The target is a nuclear transport factor 2 family protein from Hamadaea.

Target sequence (possibly a single domain): MTSVLPAPSATSRTGSTTAEADVRAMLRLWTTAEYRGLVDVVEEMLTDDFLGVDRAGQVLDKPAWVARRRDGRLFHTTFTVDHVDLRLHGDSAIAIGDHECAGHDQGETFGRRCRITAVGVRDGRLWKLASVHISEAPDQSGSSG

Starting minibinder: MSLKERVMLAVRKIFRENGLDPDLLDKEGSPIEIETPNGDLLLFIFRDPSGDLLVVVLVVVEKDDDGDEDIRAVLFPYRRRRRRRR

Structure prediction before any mutation:
């Protein structure tokens, strides 16, 4: 009955690890690329099998995620992730943070405060985004920053 | 040494460590500087002449507990993924 996975050896003893810093750098690059509309950078940052859930609850694979940005349908005037709580599991990372996104989608202006879960995976020293899940803040007044 | 000079030294260093031609720093495919409220992020995007993405360098500038600026460069070697068609 017992399922015992080997505990990761202590990969960090104090403060941020190199892997944690690399994941945070990857997230900073991603949000910058999304905000600036650097679509080829966004495309390279996603794994081939990427799946994301956008702020509207739509499940998008990599081609769909990229296409919305490439065809000029979606662009951002705000795209941030803050207060990132990060967990490393070997070559995988789970990041949860406060996400603000605003911009235009098919001619409609939007602006929302959200929560995001981002999953990164590492191949060698290169972290890529395997998944994101963006959930709009429920009925609360948008008072958190 | 100014912050910009230190940043460029870090970029040249990570280029050398990764076997990249430092002449890319002087060519088209120009870097894009990204300013944040704290001035803590610079983004350098390098492309080949066809416009394909080669390398991105993210430079993160963080202040440590003493107020000194700690510069960390992270290289994303995106190299063109086109496979040979055979």
């Amino acid at each position: 009955m017992t399922s015992v996975l080997p505990a990761p050896s202590a990969t960090s003893r104090t403060g941020s690890t190199t892997a944690e810093a690399d994941v945070r750098a990857m997230l900073r690059l991603w949000t910058t690329a999304e905000y600036r509309g650097l679509v080829d950078v966004v495309e390279e940052m996603l794994t081939d099998d990427f799946l994301g859930v956008d702020r509207a609850g739509q499940v998008l694979d990599k081609p769909a995620w990229v296409a919305r940005r490439r065809d000029g349908r979606l662009f951002h005037t705000t795209f941030t992730v803050d207060h990132v709580d990060l967990r490393l599991h070997g070559d995988s990372a789970i990041a949860i943070g406060d996400h603000e996104c605003a911009g235009h989608d098919q001619g409609e202006t939007f602006g929302r405060r959200c929560r995001i879960t981002a999953v990164g995976v590492r191949d060698g020293r290169l972290w890529k985004l395997a998944s994101v899940h963006i959930s709009e803040a429920p009925d609360q007044s948008g008072s958190s920053g | 040494m100014s912050l910009k000079e230190r940043v460029m030294l870090a970029v040249r260093k990570i280029f050398r460590e990764n076997g990249l031609d430092p002449d890319l720093l002087d060519k088209e495919g120009s870097p894009i500087e990204i300013e944040t409220p704290n001035g803590d992020l610079l983004l350098f995007i390098f492309r080949d002449p066809s416009g394909d993405l080669l390398v991105v360098v993210l430079v993160v500038v963080e202040k440590d507990d003493d107020g000194d600026e700690d510069i960390r460069a992270v290289l994303f070697p995106y190299r063109r993924r086109r496979r040979r068609r055979r």

Every structure here is computed, and each effect on binding reflects a calculated interface score rather than a measurement.

## Design 1: positions 32, 47 and 58

With p.Ile32Lys/p.Arg47Tyr/p.Leu58Arg, predicted affinity decreases sharply from the starting binder, our first incumbent. Binder Ile32 originally rests against target Leu38, Arg47 forms a salt bridge with target Asp40, and Leu58 grazes target Ala25, Arg28 and Leu29. The variant cannot be placed reliably, perhaps because it removes the bridge and brings charges near nonpolar surface.

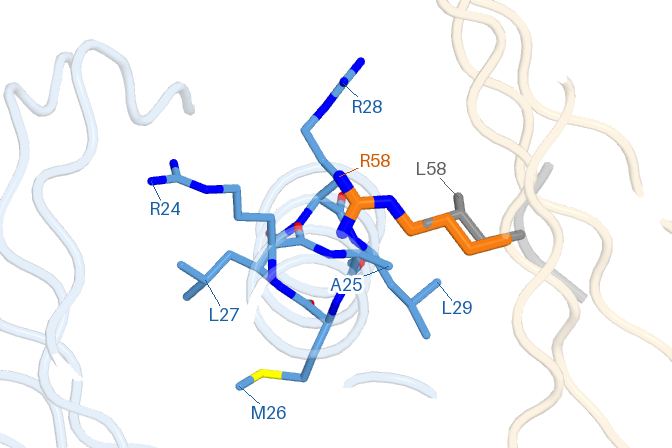
The p.Leu58Arg change overlaid on the incumbent's pose near target Ala25, Arg28 and Leu29, with the old side chain gray, the new orange and the target blue. The close-ups each come from a single predicted structure, whose polar contacts are dashed; the text goes by what most predictions agree on, which may be fewer bonds.

## Design 2: positions 33 and 76

The p.Glu33Leu/p.Phe76Tyr design is predicted to bind far worse. Binder residue 33 skims target Arg36 either way. Tyr76 keeps target Leu29 and Leu126 and hydrogen-bonds to the Trp127 backbone, but loses Ala25 and Met26 as the binder shifts. The new bond may be poor compensation for lost packing.

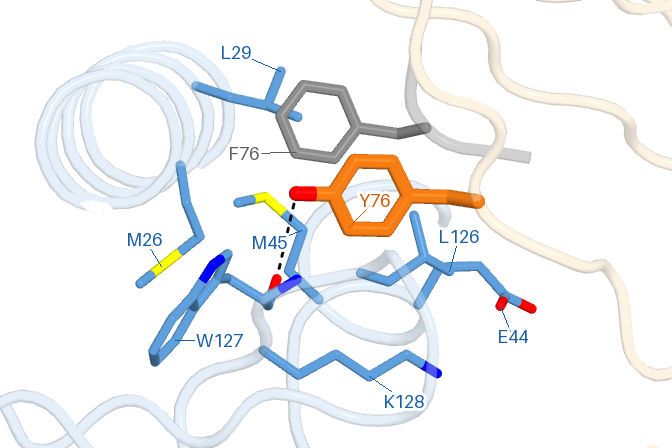
The p.Phe76Tyr change near target Leu29, Leu126 and Trp127.

## Design 3: positions 58 and 78

Under p.Leu58Lys/p.Tyr78Ile, the modelled interface deteriorates severely, leaving no dependable pose. Binder Tyr78 spans target Leu29, Glu44 and Leu126, a reach isoleucine probably lacks, while Lys58 again puts charge near nonpolar surface.

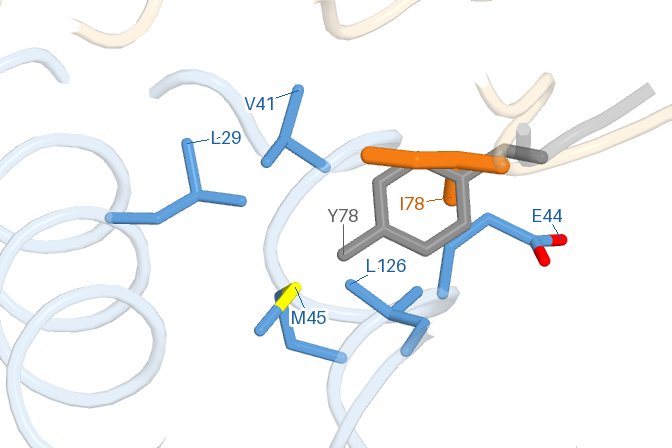
The p.Tyr78Ile change near target Leu29, Glu44 and Leu126.

## Design 4: position 72

Alone, p.Arg72Gly is far inferior by the score, and the binder's placement becomes uncertain. Arg72 has no stable target contact to lose, but flexible glycine may destabilize its strand.

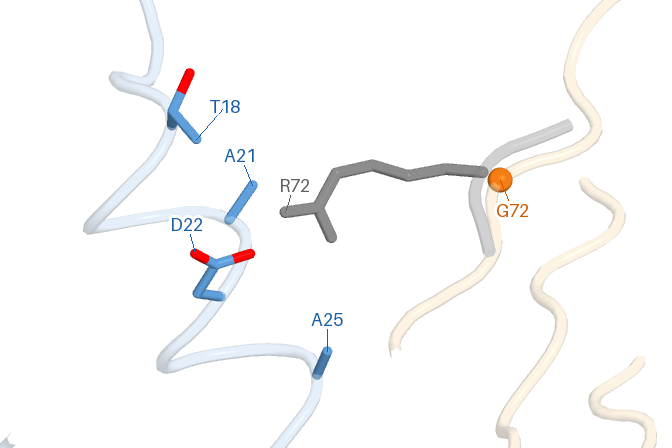
The p.Arg72Gly change overlaid on the incumbent's pose near target Ala21, Asp22 and Ala25.

## Design 5: position 40

Predicted affinity decreases with p.Asp40Arg. The binder adopts a different pose, yet neither side chain steadily touches the target, so direct contacts do not explain the loss.

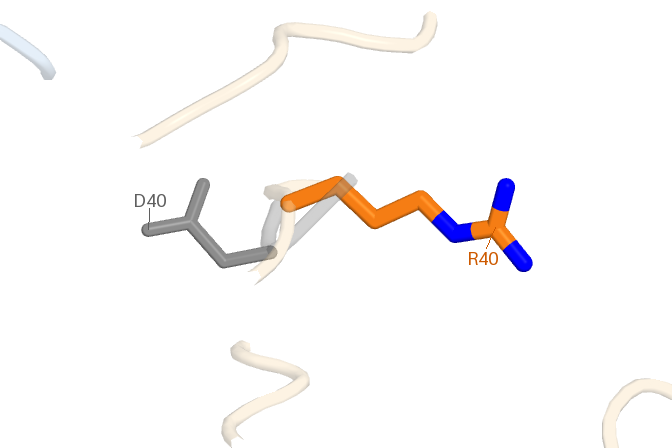
The p.Asp40Arg change, with the old binder overlaid on the new pose.

## Design 6: positions 34, 76 and 78

Combining p.Ile34Val/p.Phe76His/p.Tyr78Leu decreases predicted affinity greatly, and no trustworthy pose emerges. Valine shortens the binder side chain lying against target Thr32 and Arg36. Over target Leu29 and Leu126, one ring turns polar and the other disappears. Any of these could weaken packing.

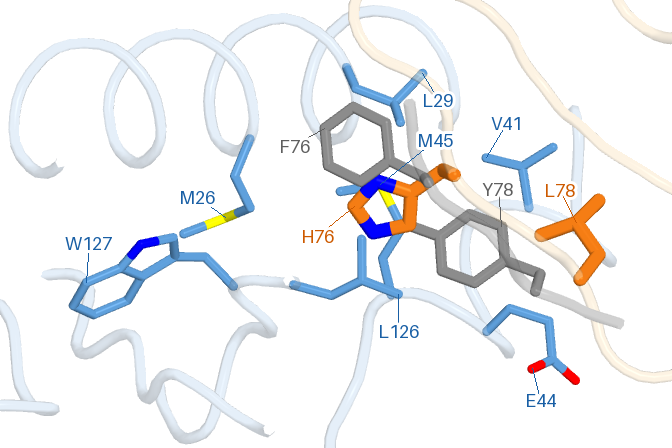
The p.Phe76His/p.Tyr78Leu changes near target Met26, Leu29 and Leu126.

## Design 7: position 58

With p.Leu58Tyr, the binder is predicted to bind much worse. Leu58 only brushes target Ala25, Arg28 and Leu29, yet replacing it leaves the pose unresolved. There may be too little room for a ring against this helix.

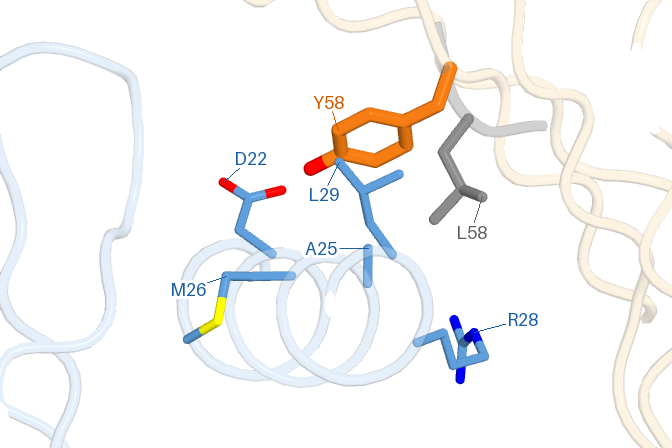
The p.Leu58Tyr change near target Ala25, Arg28 and Leu29.

## Design 8: positions 36, 41 and 72

The p.Thr36Val/p.Leu41Phe/p.Arg72Phe design is markedly inferior by the score. In the incumbent, Leu41 leans on target Arg28 and Thr36 just reaches it. Added bulk could crowd this region, but without a reliable pose the cause stays open.

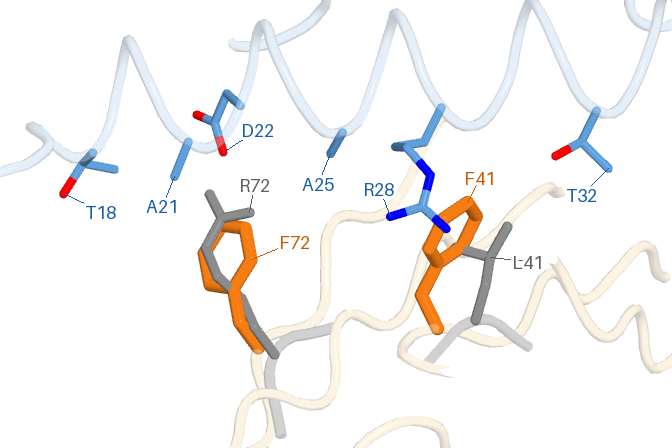
The p.Leu41Phe/p.Arg72Phe changes overlaid on the incumbent's pose near target Ala25, Arg28 and Thr32.

## Design 9: positions 53, 72 and 74

After p.Leu53Tyr/p.Arg72Asn/p.Val74Leu, the modelled interface deteriorates badly, with no convincing placement. Binder Leu53 normally meets target Val41 and Glu44, and Val74 meets target Ala25. Larger replacements may fit poorly, and asparagine is a weak strand former.

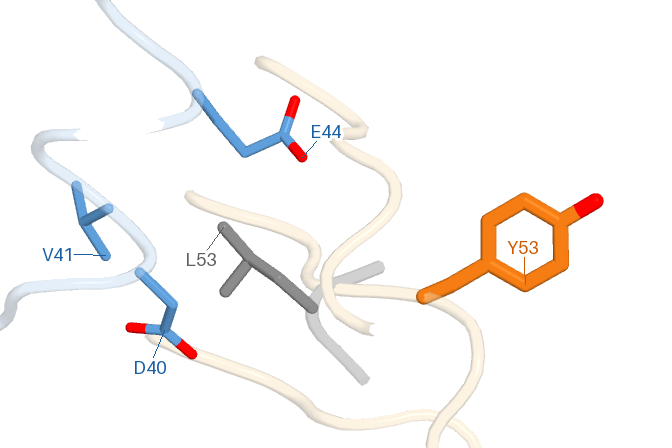
The p.Leu53Tyr change overlaid on the incumbent's pose near target Asp40, Val41 and Glu44.

## Design 10: position 69

With p.Glu69Leu, predicted affinity increases, giving a new incumbent. Neither side chain holds a target contact, although binder Leu58 now settles against target Leu29. The benefit seems indirect, perhaps arising through the binder's strand or its charge.

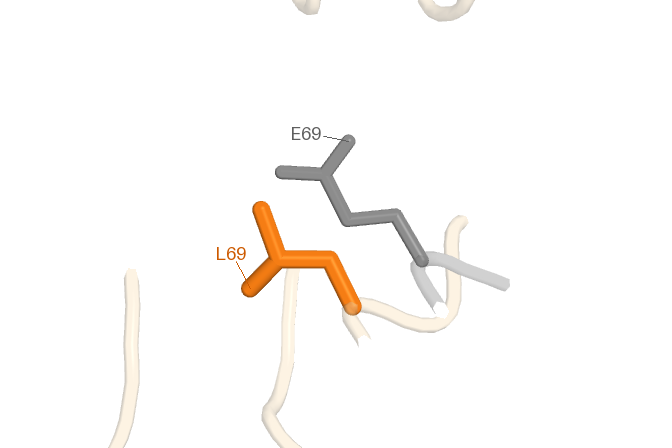
The p.Glu69Leu change in the binder.

## Design 11: positions 70 and 78

Adding p.Asp70His/p.Tyr78Phe improves the modelled interface, and both changes carry forward. In the incumbent, Tyr78 contacts target Glu44 and Leu126; Phe78 keeps these and adds Leu29 and Met45. Shedding the hydroxyl plausibly lets the ring nestle into this hydrophobic patch. Binder His70 makes no lasting contact, but may contribute too.

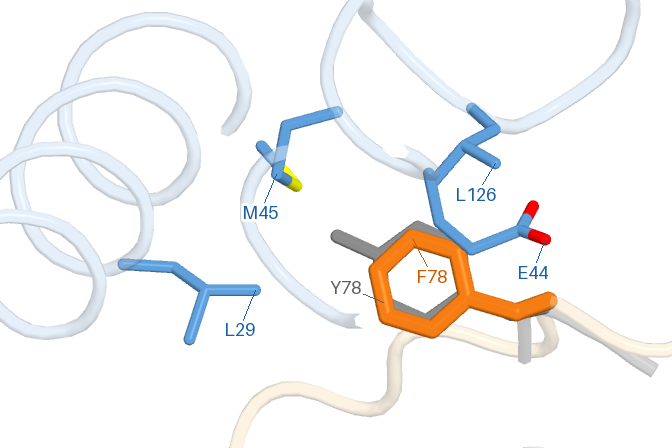
The p.Tyr78Phe change near target Leu29, Glu44, Met45 and Leu126.

## Design 12: positions 32 and 53

The p.Ile32Thr/p.Leu53His design is predicted to bind worse. Binder Ile32 covers target Arg36 and Leu38, while Leu53 covers target Asp40, Val41 and Glu44. Neither polar replacement stays engaged. The shifted pose gains contacts, including a salt bridge from binder Asp40 to target Arg28, apparently without making up the loss.

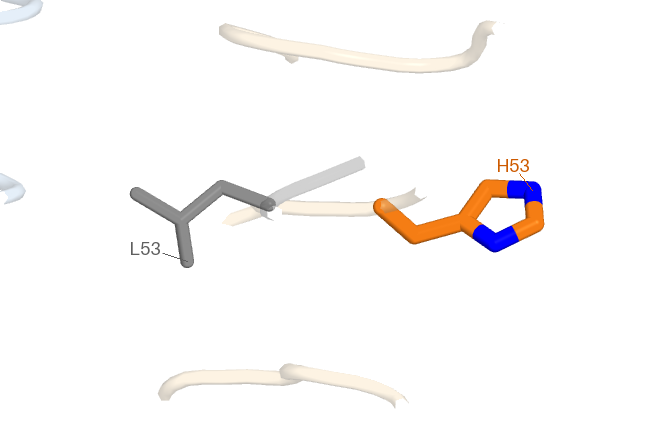
The p.Leu53His change, with the old binder overlaid on the new pose.

## Design 13: positions 47, 58 and 76

With p.Arg47Leu/p.Leu58Ile/p.Phe76Leu, predicted affinity decreases steeply. Binder residue 47 trades its bridge to target Asp40 for contact with Leu38. As the pose moves, binder residues 58 and 76 both leave target Ala25, and 76 also leaves Met26 and Leu29. Uncovering that helix is probably costly.

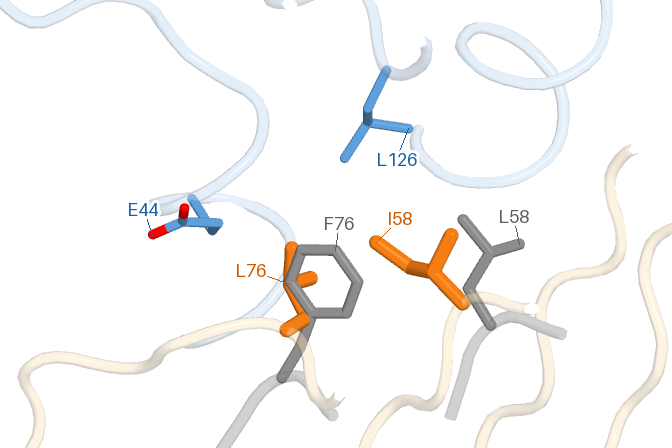
The p.Leu58Ile/p.Phe76Leu changes near target Glu44 and Leu126, with the old binder overlaid on the new pose.

## Design 14: positions 37, 41 and 43

The combination p.Pro37Met/p.Leu41His/p.Leu43Phe is far inferior by the score. Each new side chain gains contacts: Met37 reaches target Tyr35 and Thr80, His41 hydrogen-bonds to target Arg28, and Phe43 spreads from target Leu29 to Arg28 and Thr32. However, the binder shifts, parting its Ile32 from target Leu38 and its Ile34 from target Tyr35, which may outweigh the gains.

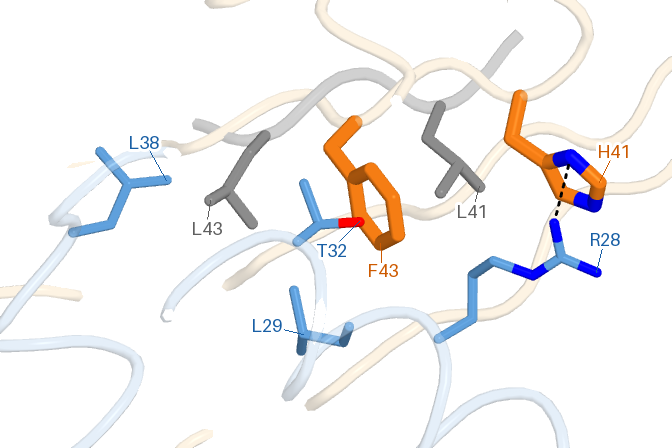
The p.Leu41His/p.Leu43Phe changes near target Arg28, Leu29 and Thr32.

## Design 15: positions 43 and 62

Under p.Leu43Ile/p.Glu62Val, the modelled interface deteriorates. Binder Ile43 retains target Leu29 and adds Thr32, but Val62 cannot make glutamate's salt bridge to target Arg28. That loss looks the likelier cause.

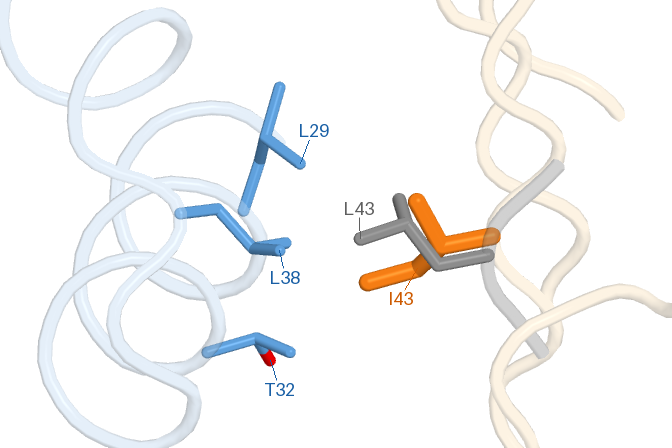
The p.Leu43Ile change near target Leu29, Thr32 and Leu38.

## Design 16: positions 27, 43 and 74

The p.Lys27Leu/p.Leu43Ile/p.Val74Thr design is predicted to bind better and becomes the incumbent. Binder Ile43 again adds target Thr32, this time with binder Glu62 retained. Thr74, similar in shape to valine, stays on target Ala25, while binder Leu27 has no steady partner.

The pose adjusts: binder Leu53 releases target Val41 and Glu44, binder Leu54 takes up Glu44, and Phe78 reaches target Lys128. No single change can claim the credit.

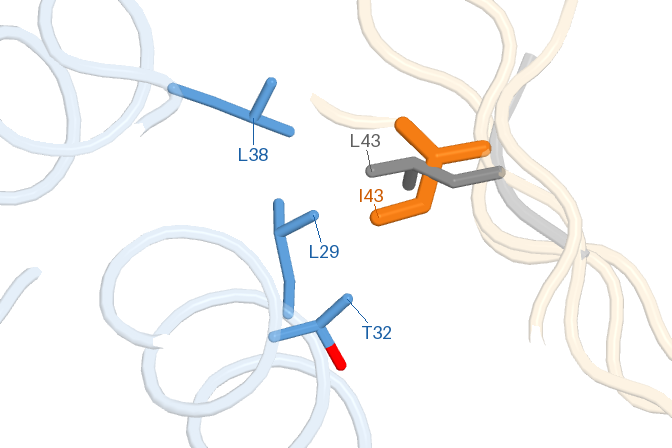
The p.Leu43Ile change beside target Leu29, Thr32 and Leu38.

## Design 17: positions 33, 54 and 81

With p.Glu33Met/p.Leu54Met/p.Arg81Glu, predicted affinity is essentially unchanged, so the incumbent stays. Binder residue 33 still skims target Arg36. Met54 extends from target Glu44 to Asp40 and Val41, while Glu81 brings negative charge near target Asp48. Extra packing and repulsion may cancel.

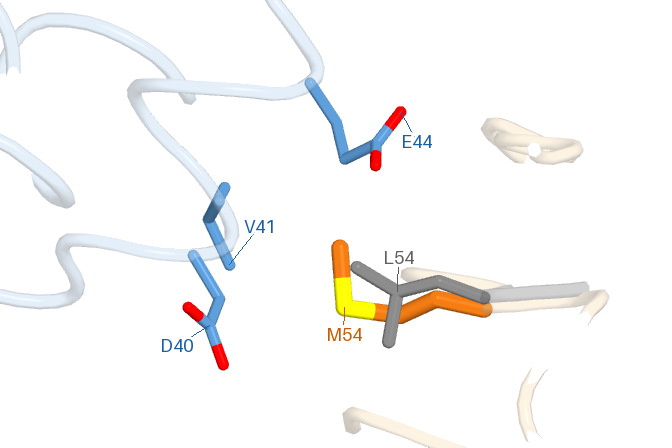
The p.Leu54Met change near target Asp40, Val41 and Glu44.

## What the target wants

Design 16 is the best overall, far superior to the start by the score. It carries p.Lys27Leu/p.Leu43Ile/p.Glu69Leu/p.Asp70His/p.Val74Thr/p.Tyr78Phe, and its interface is predicted with confidence.

Final sequence: MSLKERVMLAVRKIFRENGLDPDLLDLEGSPIEIETPNGDLLIFIFRDPSGDLLVVVLVVVEKDDDGDLHIRATLFPFRRRRRRRR

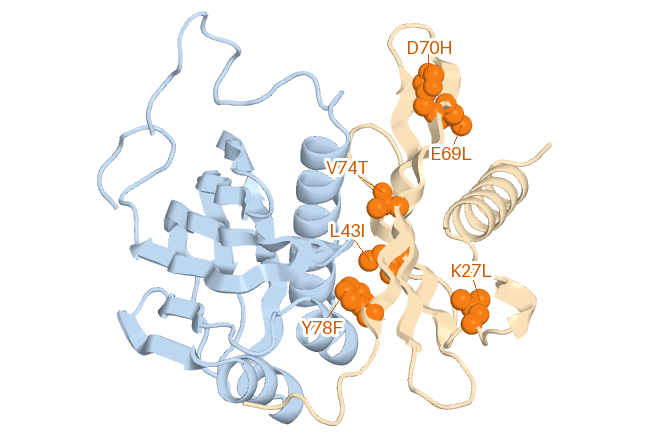
The final complex, with the target pale blue, the binder pale orange and side chains that differ from the start as orange spheres.

The predictions favor a largely hydrophobic sheet laid across the target's helices, centered on target Leu29. Phenylalanines at binder positions 76 and 78 cover that residue and target Leu126, supported by binder Ile43, Val56 and Leu58. A small branched residue at 74 suits target Ala25.

Around this core, the models favor binder Ile32 and Ile34 against the target stretch from Thr32 to Leu38, and aliphatic side chains at 41, 45 and 54 against target Arg28, Val41 and Glu44. Binder Arg47 and Arg80 pair with target Asp40 and Glu44, and binder Glu62 appears worth keeping.

The clearest changes to avoid are tyrosine at binder position 58, glycine at 72 and arginine at 40, each of which lowers predicted affinity alone. Combined changes also argue, less directly, against charge at 58, polar residues at 32 and replacing Phe76. New contacts tend not to help the predictions when they come at the expense of packing around target Ala25 or Leu38.